# A nanobody against a DUF2922 domain-containing protein

The nanobody covers a patch of strands and neighbouring loops on its target, a DUF2922 domain-containing protein, where hydrophobic side chains lie among polar and acidic ones. All structures and binding outcomes here come from prediction, not experiment.

Target sequence: MASEKFIVLQFKKNRGQIVPGEMRQASNAVSAEKIAAAMAPRVIGVAAYSVMVDEETGDMASPRLISQHGETTDIAA

Starting nanobody: QLQLVESGGGLVQAGGSMRLSCAASRNVLLSRLGWHRQAPGKQRELVAKIILDSPSYADSVKGRFTISRDNTKNTVYLQMNSLKVEDTAVYYCAANVGFKGERYWGQGTQVTVSS

Folding the sequences together gives this model.
Amino acid sequence: MASEKFIVLQFKKNRGQIVPGEMRQASNAVSAEKIAAAMAPRVIGVAAYSVMVDEETGDMASPRLISQHGETTDIAA
Amino acid sequence: QLQLVESGGGLVQAGGSMRLSCAASRNVLLSRLGWHRQAPGKQRELVAKIILDSPSYADSVKGRFTISRDNTKNTVYLQMNSLKVEDTAVYYCAANVGFKGERYWGQGTQVTVSS
Repeated sequence: MASEKFIVLQFKKNRGQIVPGEMRQASNAVSAEKIAAAMAPRVIGVAAYSVMVDEETGDMASPRLISQHGETTDIAA
Repeated sequence: QLQLVESGGGLVQAGGSMRLSCAASRNVLLSRLGWHRQAPGKQRELVAKIILDSPSYADSVKGRFTISRDNTKNTVYLQMNSLKVEDTAVYYCAANVGFKGERYWGQGTQVTVSS
């Protein structure tokens, strides 16, 4: 059975490129949006996502952008 | 398509520490990442895994090993403390991609714990 999980992902500049940094989970979409918005003034970029996680295997798929701030990249690639 | 390369293995005395690294050739943010090991004459076993920011461990290594990741470098780590002779094995990095996606393995790195 798959369940929806919510994450907040920071982005950093590394050698002139925007790359993913720290990740943390949030309890729901609203919380993820609030956390991302609160972090935005302190980071180069931040985005909130949902992702489907298979509860038995831990496999992940179907990332969906909830909100983004600043400079970010597409993590679905 | 995805390549995983382990490093950091070698010889260490019992009670010692060692850190393994696994470099991925591309982004593994949304992959189930794990470390497995295989001792001579034994089956490969899961040692640690990390799903998003949530780690979990085999009972035999809890409290001694820590899995972590550095997303900036597409790298996953296994910090091994209080090593025992029984921890001697080839250690493999693994990544699962997608729900029915492929499982990718590194070539492995030997860890030898001497008494």

Numbering runs sequentially along each chain, with no antibody scheme. Every change is in the binder, and each design is compared with the template, the best design so far.

## CDR2 and its neighbouring loops

Binder Ile51 rests against target Gly58 and Met60. Does I51H compromise predicted binding?

Yes, severely. The model finds no reliable placement for the binder, perhaps because a polar ring suits this spot less well than an aliphatic side chain.

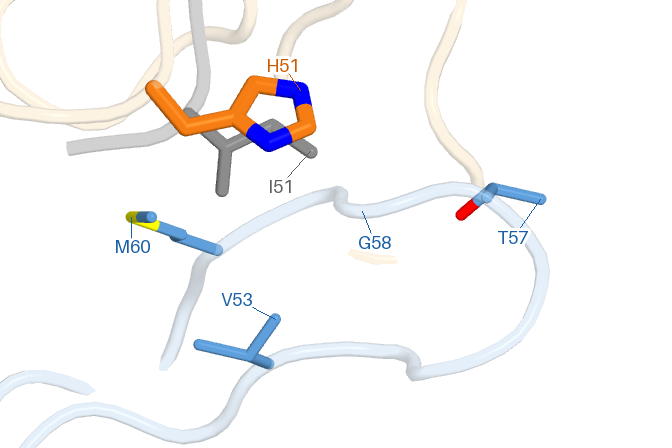
I51H beside target Val53, Thr57, Gly58 and Met60, with the old side chain gray, the new one orange and target residues blue. In every panel, a dashed line is a polar contact in that particular model; only those that persist from model to model count as bonds in the text.

Binder Arg32 hydrogen-bonds to the backbone of target Thr57, binder Phe99 lies across a broad patch including target Met52 and Met60, and binder Gly101 has no steady contact. Is predicted binding diminished by R32K+F99L+G101N?

Yes, it is. Binder Lys32 keeps the backbone bond and Asn101 reaches target Asp59, but binder Leu99 makes no lasting contact. That loss may contribute, though no change is tested alone.

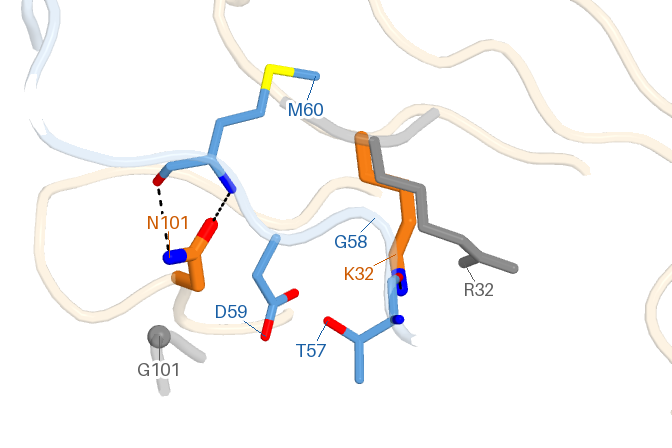
R32K and G101N near target Thr57, Gly58, Asp59 and Met60.

R32Y+D53R replaces the same arginine and binder Asp53, which hydrogen-bonds to target Gln25. Is this design predicted to bind more or less avidly than the template?

Less avidly. Binder Arg53 still bonds to target Gln25, but binder Tyr32 loses the bond to target Thr57. The pose shifts, taking binder Leu29 and Leu30 off target Ile75, and new contacts elsewhere apparently fail to compensate.

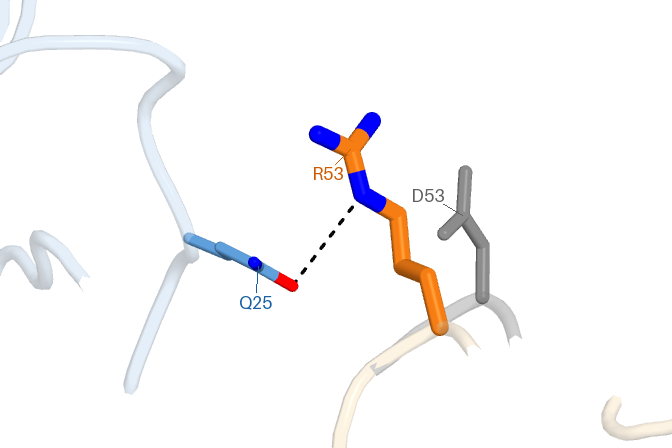
D53R beside target Gln25, with the old binder laid onto the new pose.

## The polar contacts at target Asp59 and Gln25

Binder Asn96, in CDR3, hydrogen-bonds to target Asp59. Does predicted binding survive N96R intact?

Yes, and it improves. Binder Arg96 lies against the aspartate and forms a salt bridge, so added charge attraction probably explains the gain. This design becomes the template.

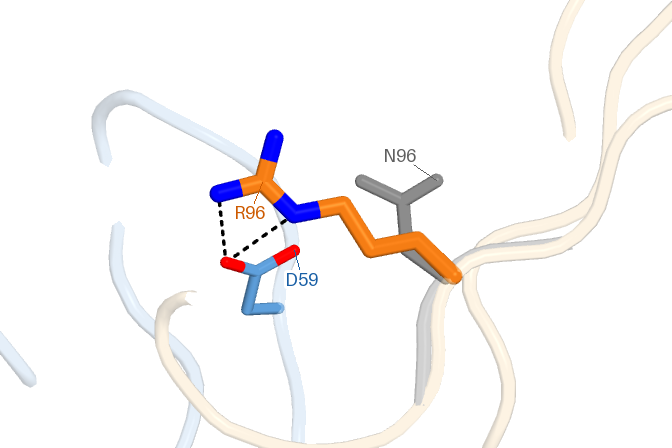
N96R beside target Asp59.

Binder Ser54, in CDR2, hydrogen-bonds to target Gln25. Does S54D improve modelled binding?

No, it is roughly neutral, and the template stays. Aspartate bonds to the same glutamine, which suggests either side chain can serve, while binder Leu30 loses touch with target Val51.

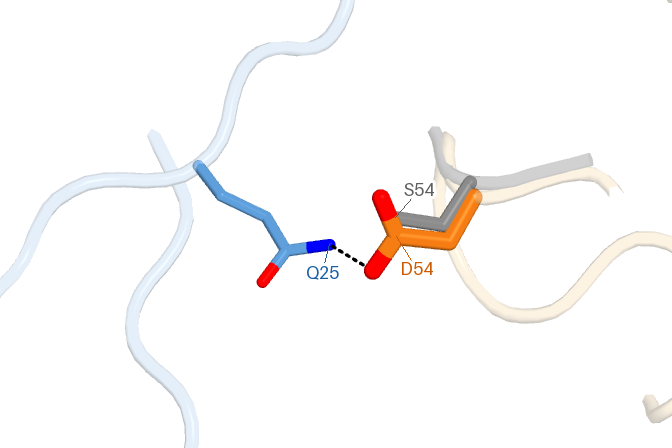
S54D beside target Gln25.

## The strands beneath CDR1 and CDR2

Binder Leu29 touches target Leu9, Pro20, Met23 and Ile75, and binder Ser31 grazes target Met60. Binder Leu52 nestles among target Lys5, Ile7, Met23, Gln25, Val51 and Met60. What is the predicted effect of L29R+S31K+L52F on binding?

Negative. The pose shifts, and although binder Lys31 bonds to target Gln25, binder Arg29 sits near the like charge of target Arg24. Binder Phe52 misses target Ile7, Met23 and Val51. Repulsion and lost hydrophobic contact are both plausible causes.

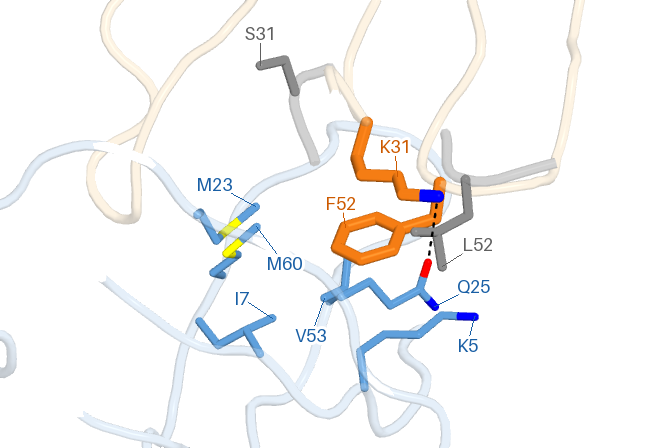
L52F and S31K near target Lys5, Ile7, Met23, Gln25, Val53 and Met60, with the old binder laid onto the new pose.

Does L52D alone, which replaces the leucine lying against target Ile7, Met23 and their neighbours, compromise predicted binding?

Yes, badly, and no dependable pose emerges. Burying a carboxylate among largely hydrophobic side chains probably strips it of water while offering little in return.

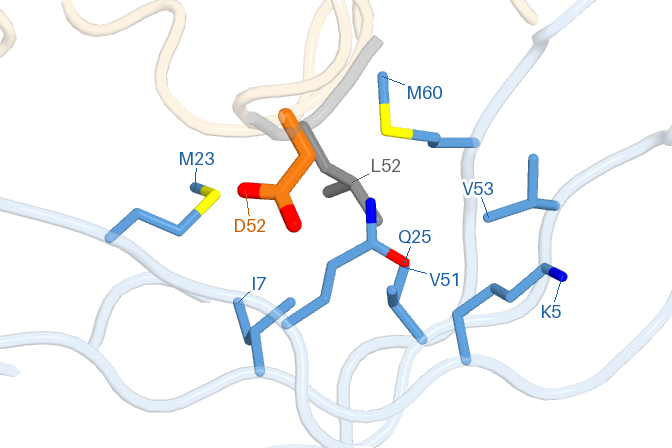
L52D laid onto the earlier design's pose, among target Lys5, Ile7, Met23, Gln25, Val51, Val53 and Met60.

N27H+R32K+L52H alters that leucine again, along with binder Asn27, which skims target Pro20, and binder Arg32, bonded to target Thr57. Is computed binding diminished?

Yes, greatly. The model cannot settle on a placement. A polar residue at binder position 52 is a likely suspect, given the aspartate result, but the other changes may share the blame.

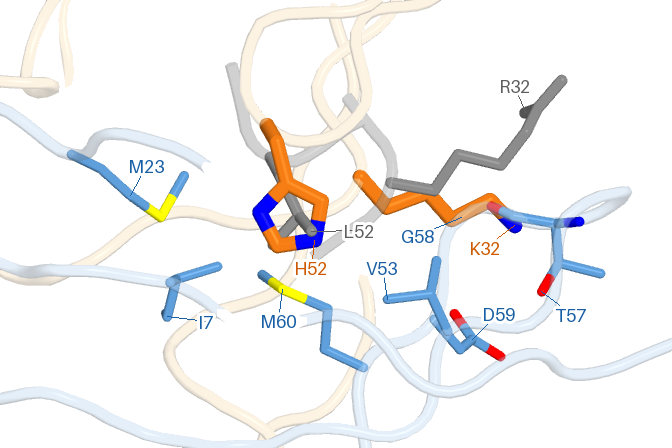
L52H and R32K near target Ile7, Met23, Thr57, Gly58 and Met60.

Binder Asp53 touches target Arg24 and bonds to target Gln25, while the backbone of binder Lys100 bonds to target Asp59. Is D53T+K100E expected to bind more or less avidly than the template?

More avidly, and both changes are carried forward. Binder Thr53 still bonds to target Gln25 and adds contact with target Met23, perhaps because threonine offers a methyl group beside its hydroxyl. Binder Glu100 keeps the backbone bond, and binder Thr72 gains a bond to the backbone of target Pro20. Neither change can be credited alone.

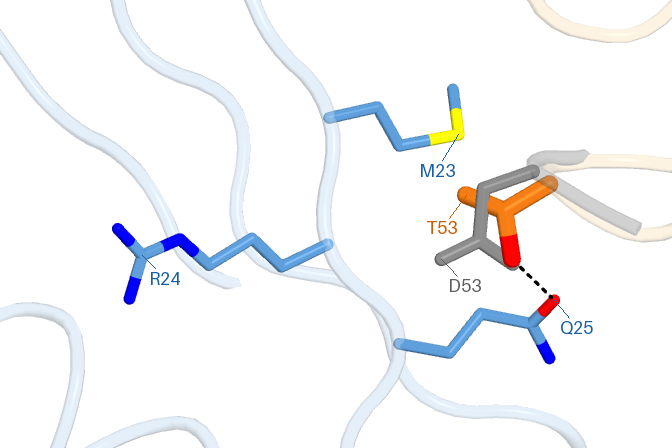
D53T beside target Met23, Arg24 and Gln25.

Binder Leu29 and Leu52 both touch target Met23, and binder Leu30 meets target Pro63 and Ile75. Does predicted binding survive L29F+L30F+L52I intact?

No, it weakens. Binder Phe30 reaches more of the target, but Phe29 loses target Leu9 and Met23, binder Ile52 loses target Val51, and binder Thr53 gives up its backbone bond to target Gln25. Shape seems to matter here as well as hydrophobicity.

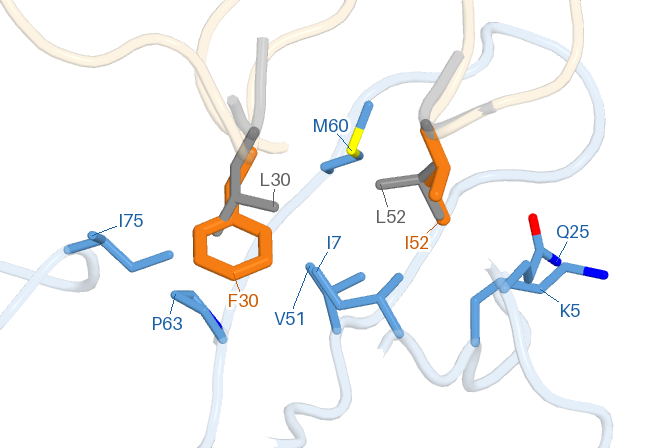
L52I and L30F near target Lys5, Ile7, Gln25, Val51, Met60, Pro63 and Ile75.

Binder Leu29 leans on target Leu9 and Pro20, binder Ile51 on target Gly58 and Met60, and binder Thr53 on target Met23 to Gln25. Does L29W+I51Q+T53Y improve modelled binding?

No, it makes it far worse. With no trustworthy pose, contacts cannot show why. Two bulky rings may crowd the interface, and glutamine, like histidine earlier, makes binder position 51 polar.

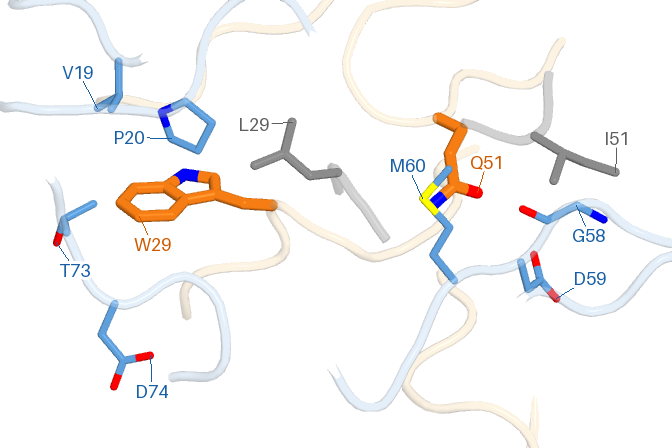
L29W and I51Q near target Val19, Pro20, Gly58, Asp59, Met60, Thr73 and Asp74.

## The surface around target Met60

Binder Ile51 touches target Met60, binder Gly98 pairs with that methionine backbone to backbone, and binder Phe99 covers it and its neighbours. What is the predicted effect of I51M+G98R+F99V on binding?

Negative. Binder Met51 keeps the old contacts, but Arg98 touches the methionine without the backbone bond, and Val99 has no stable partner. Binder Glu100 also loses its bond to target Asp59, suggesting that CDR3 is less well seated.

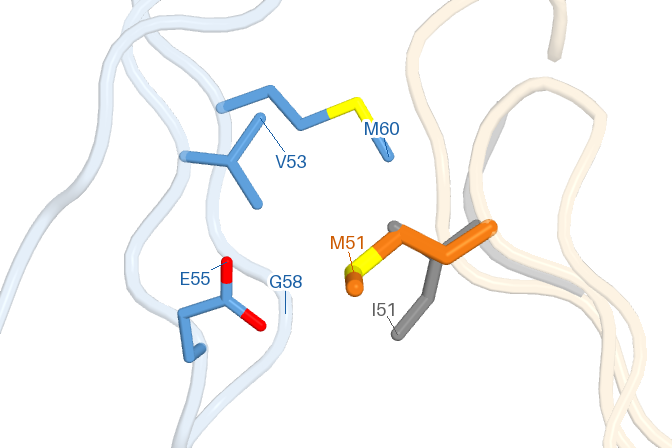
I51M beside target Val53, Glu55, Gly58 and Met60.

Binder Arg32 bonds to target Thr57, binder Ser54 now only brushes target Gln25, and binder Phe99 spreads over target Ala2, Met52, Asp54 and Asp59 to Ala61. Does R32A+S54D+F99R compromise predicted binding?

It doesn't; it strengthens it, and this design becomes the template. Binder Asp54 bonds to target Gln25, yet binder Ala32 touches only target Gly58, and binder Arg99 only target Ala61. These contacts do not readily explain the gain, especially as S54D alone is about neutral on an earlier template. The phenylalanine is evidently dispensable in this combination.

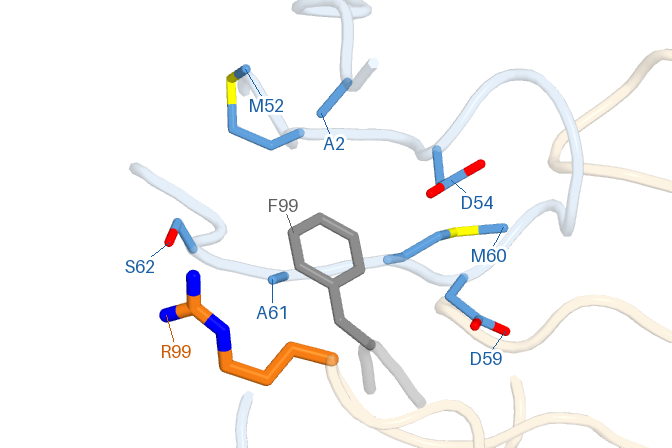
F99R near target Ala2, Met52, Asp54, Asp59, Met60, Ala61 and Ser62.

Binder Asn27 now bonds to the backbone of target Ile75, binder Arg96 pairs with target Asp59, and binder Gly98 lightly touches target Asp59 and Met60. Is predicted binding diminished by N27L+R96Y+G98M?

Yes, sharply. All the new side chains touch the target, but binder Leu27 loses the hydrogen bond and Tyr96 cannot form the salt bridge. The earlier gain from N96R makes the missing charge pair a likely contributor.

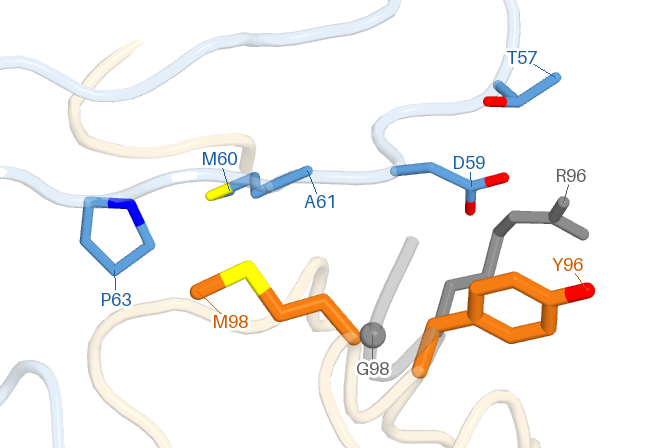
G98M and R96Y near target Thr57, Asp59, Met60, Ala61 and Pro63.

Binder Leu30 lies against target Met60, Pro63 and Ile75, and binder Thr53 against target Met23, Arg24 and Gln25. Is L30G+T53N expected to bind more or less avidly than the template?

Far less avidly, and the model gives no convincing placement. Glycine removes a hydrophobic side chain and may loosen CDR1, while asparagine lacks threonine's methyl group. Either could matter.

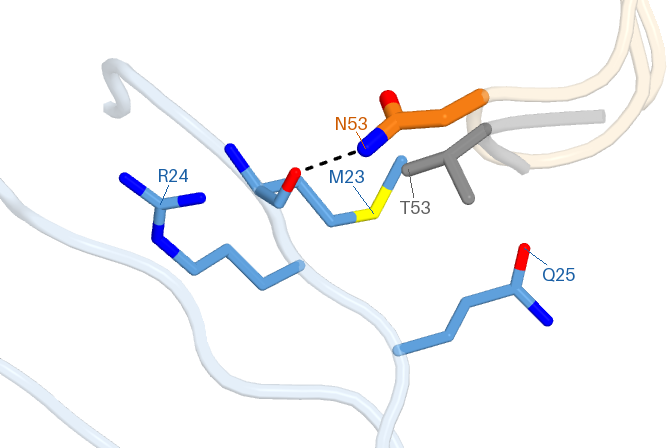
T53N beside target Met23, Arg24 and Gln25.

Binder Gly98 and Gly101 only graze target Asp59, the former also target Met60, and binder Arg103 has no steady contact. Does predicted binding survive G98T+G101N+R103T intact?

Yes, and it improves, so these changes are kept. Binder Thr98 hydrogen-bonds to target Asp59 and the backbone of target Met60, and binder Lys49 and Ile51 gain contacts with target Glu55. Binder Asn101 and Thr103 make no lasting contact, so Thr98 offers the most visible explanation, though it is not tested alone.

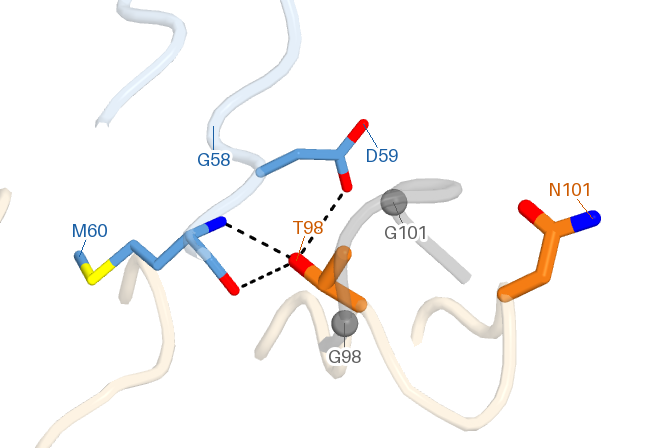
G98T and G101N near target Gly58, Asp59 and Met60.

## The whole interface

The best design overall carries R32A+D53T+S54D+N96R+G98T+F99R+K100E+G101N+R103T. It is predicted to bind far better than the starting nanobody, and its interface is modelled with confidence.

Final sequence: QLQLVESGGGLVQAGGSMRLSCAASRNVLLSALGWHRQAPGKQRELVAKIILTDPSYADSVKGRFTISRDNTKNTVYLQMNSLKVEDTAVYYCAARVTRENETYWGQGTQVTVSS

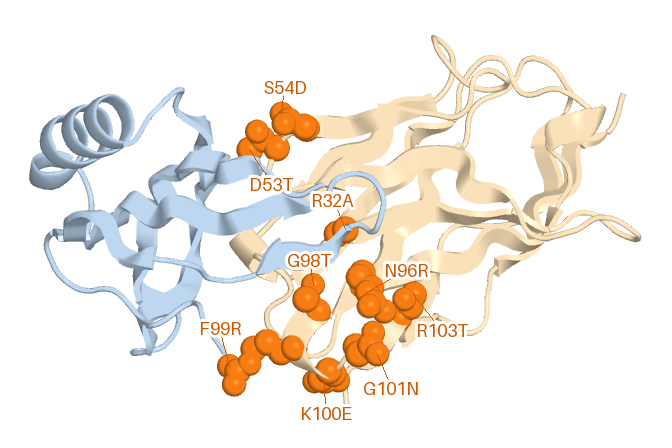
The final complex, with the target pale blue, the binder pale orange and side chains that differ from the start as orange spheres.

What does this target want from a binder?

The predictions favor an aliphatic core: binder Leu29 and Leu30 near target Ile75, binder Ile51 against target Met60, and binder Leu52 among target Ile7, Met23, Val51 and Met60. Around it, they favor arginine at binder position 96 to pair with target Asp59. Small hydrogen-bonding side chains also appear to suit, with binder Thr53 facing target Gln25 and binder Thr98 facing target Asp59 and Met60, though both arrive with other changes. Binder position 54 accepts serine or aspartate, and positions 32 and 99 accept alanine and arginine in combination.

The clearest things to avoid are histidine at binder position 51 and aspartate at 52, each of which greatly weakens predicted binding alone. Less directly, the predictions also disfavor enlarging the CDR1 leucines, trimming binder Leu30 to glycine, or giving up the salt bridge.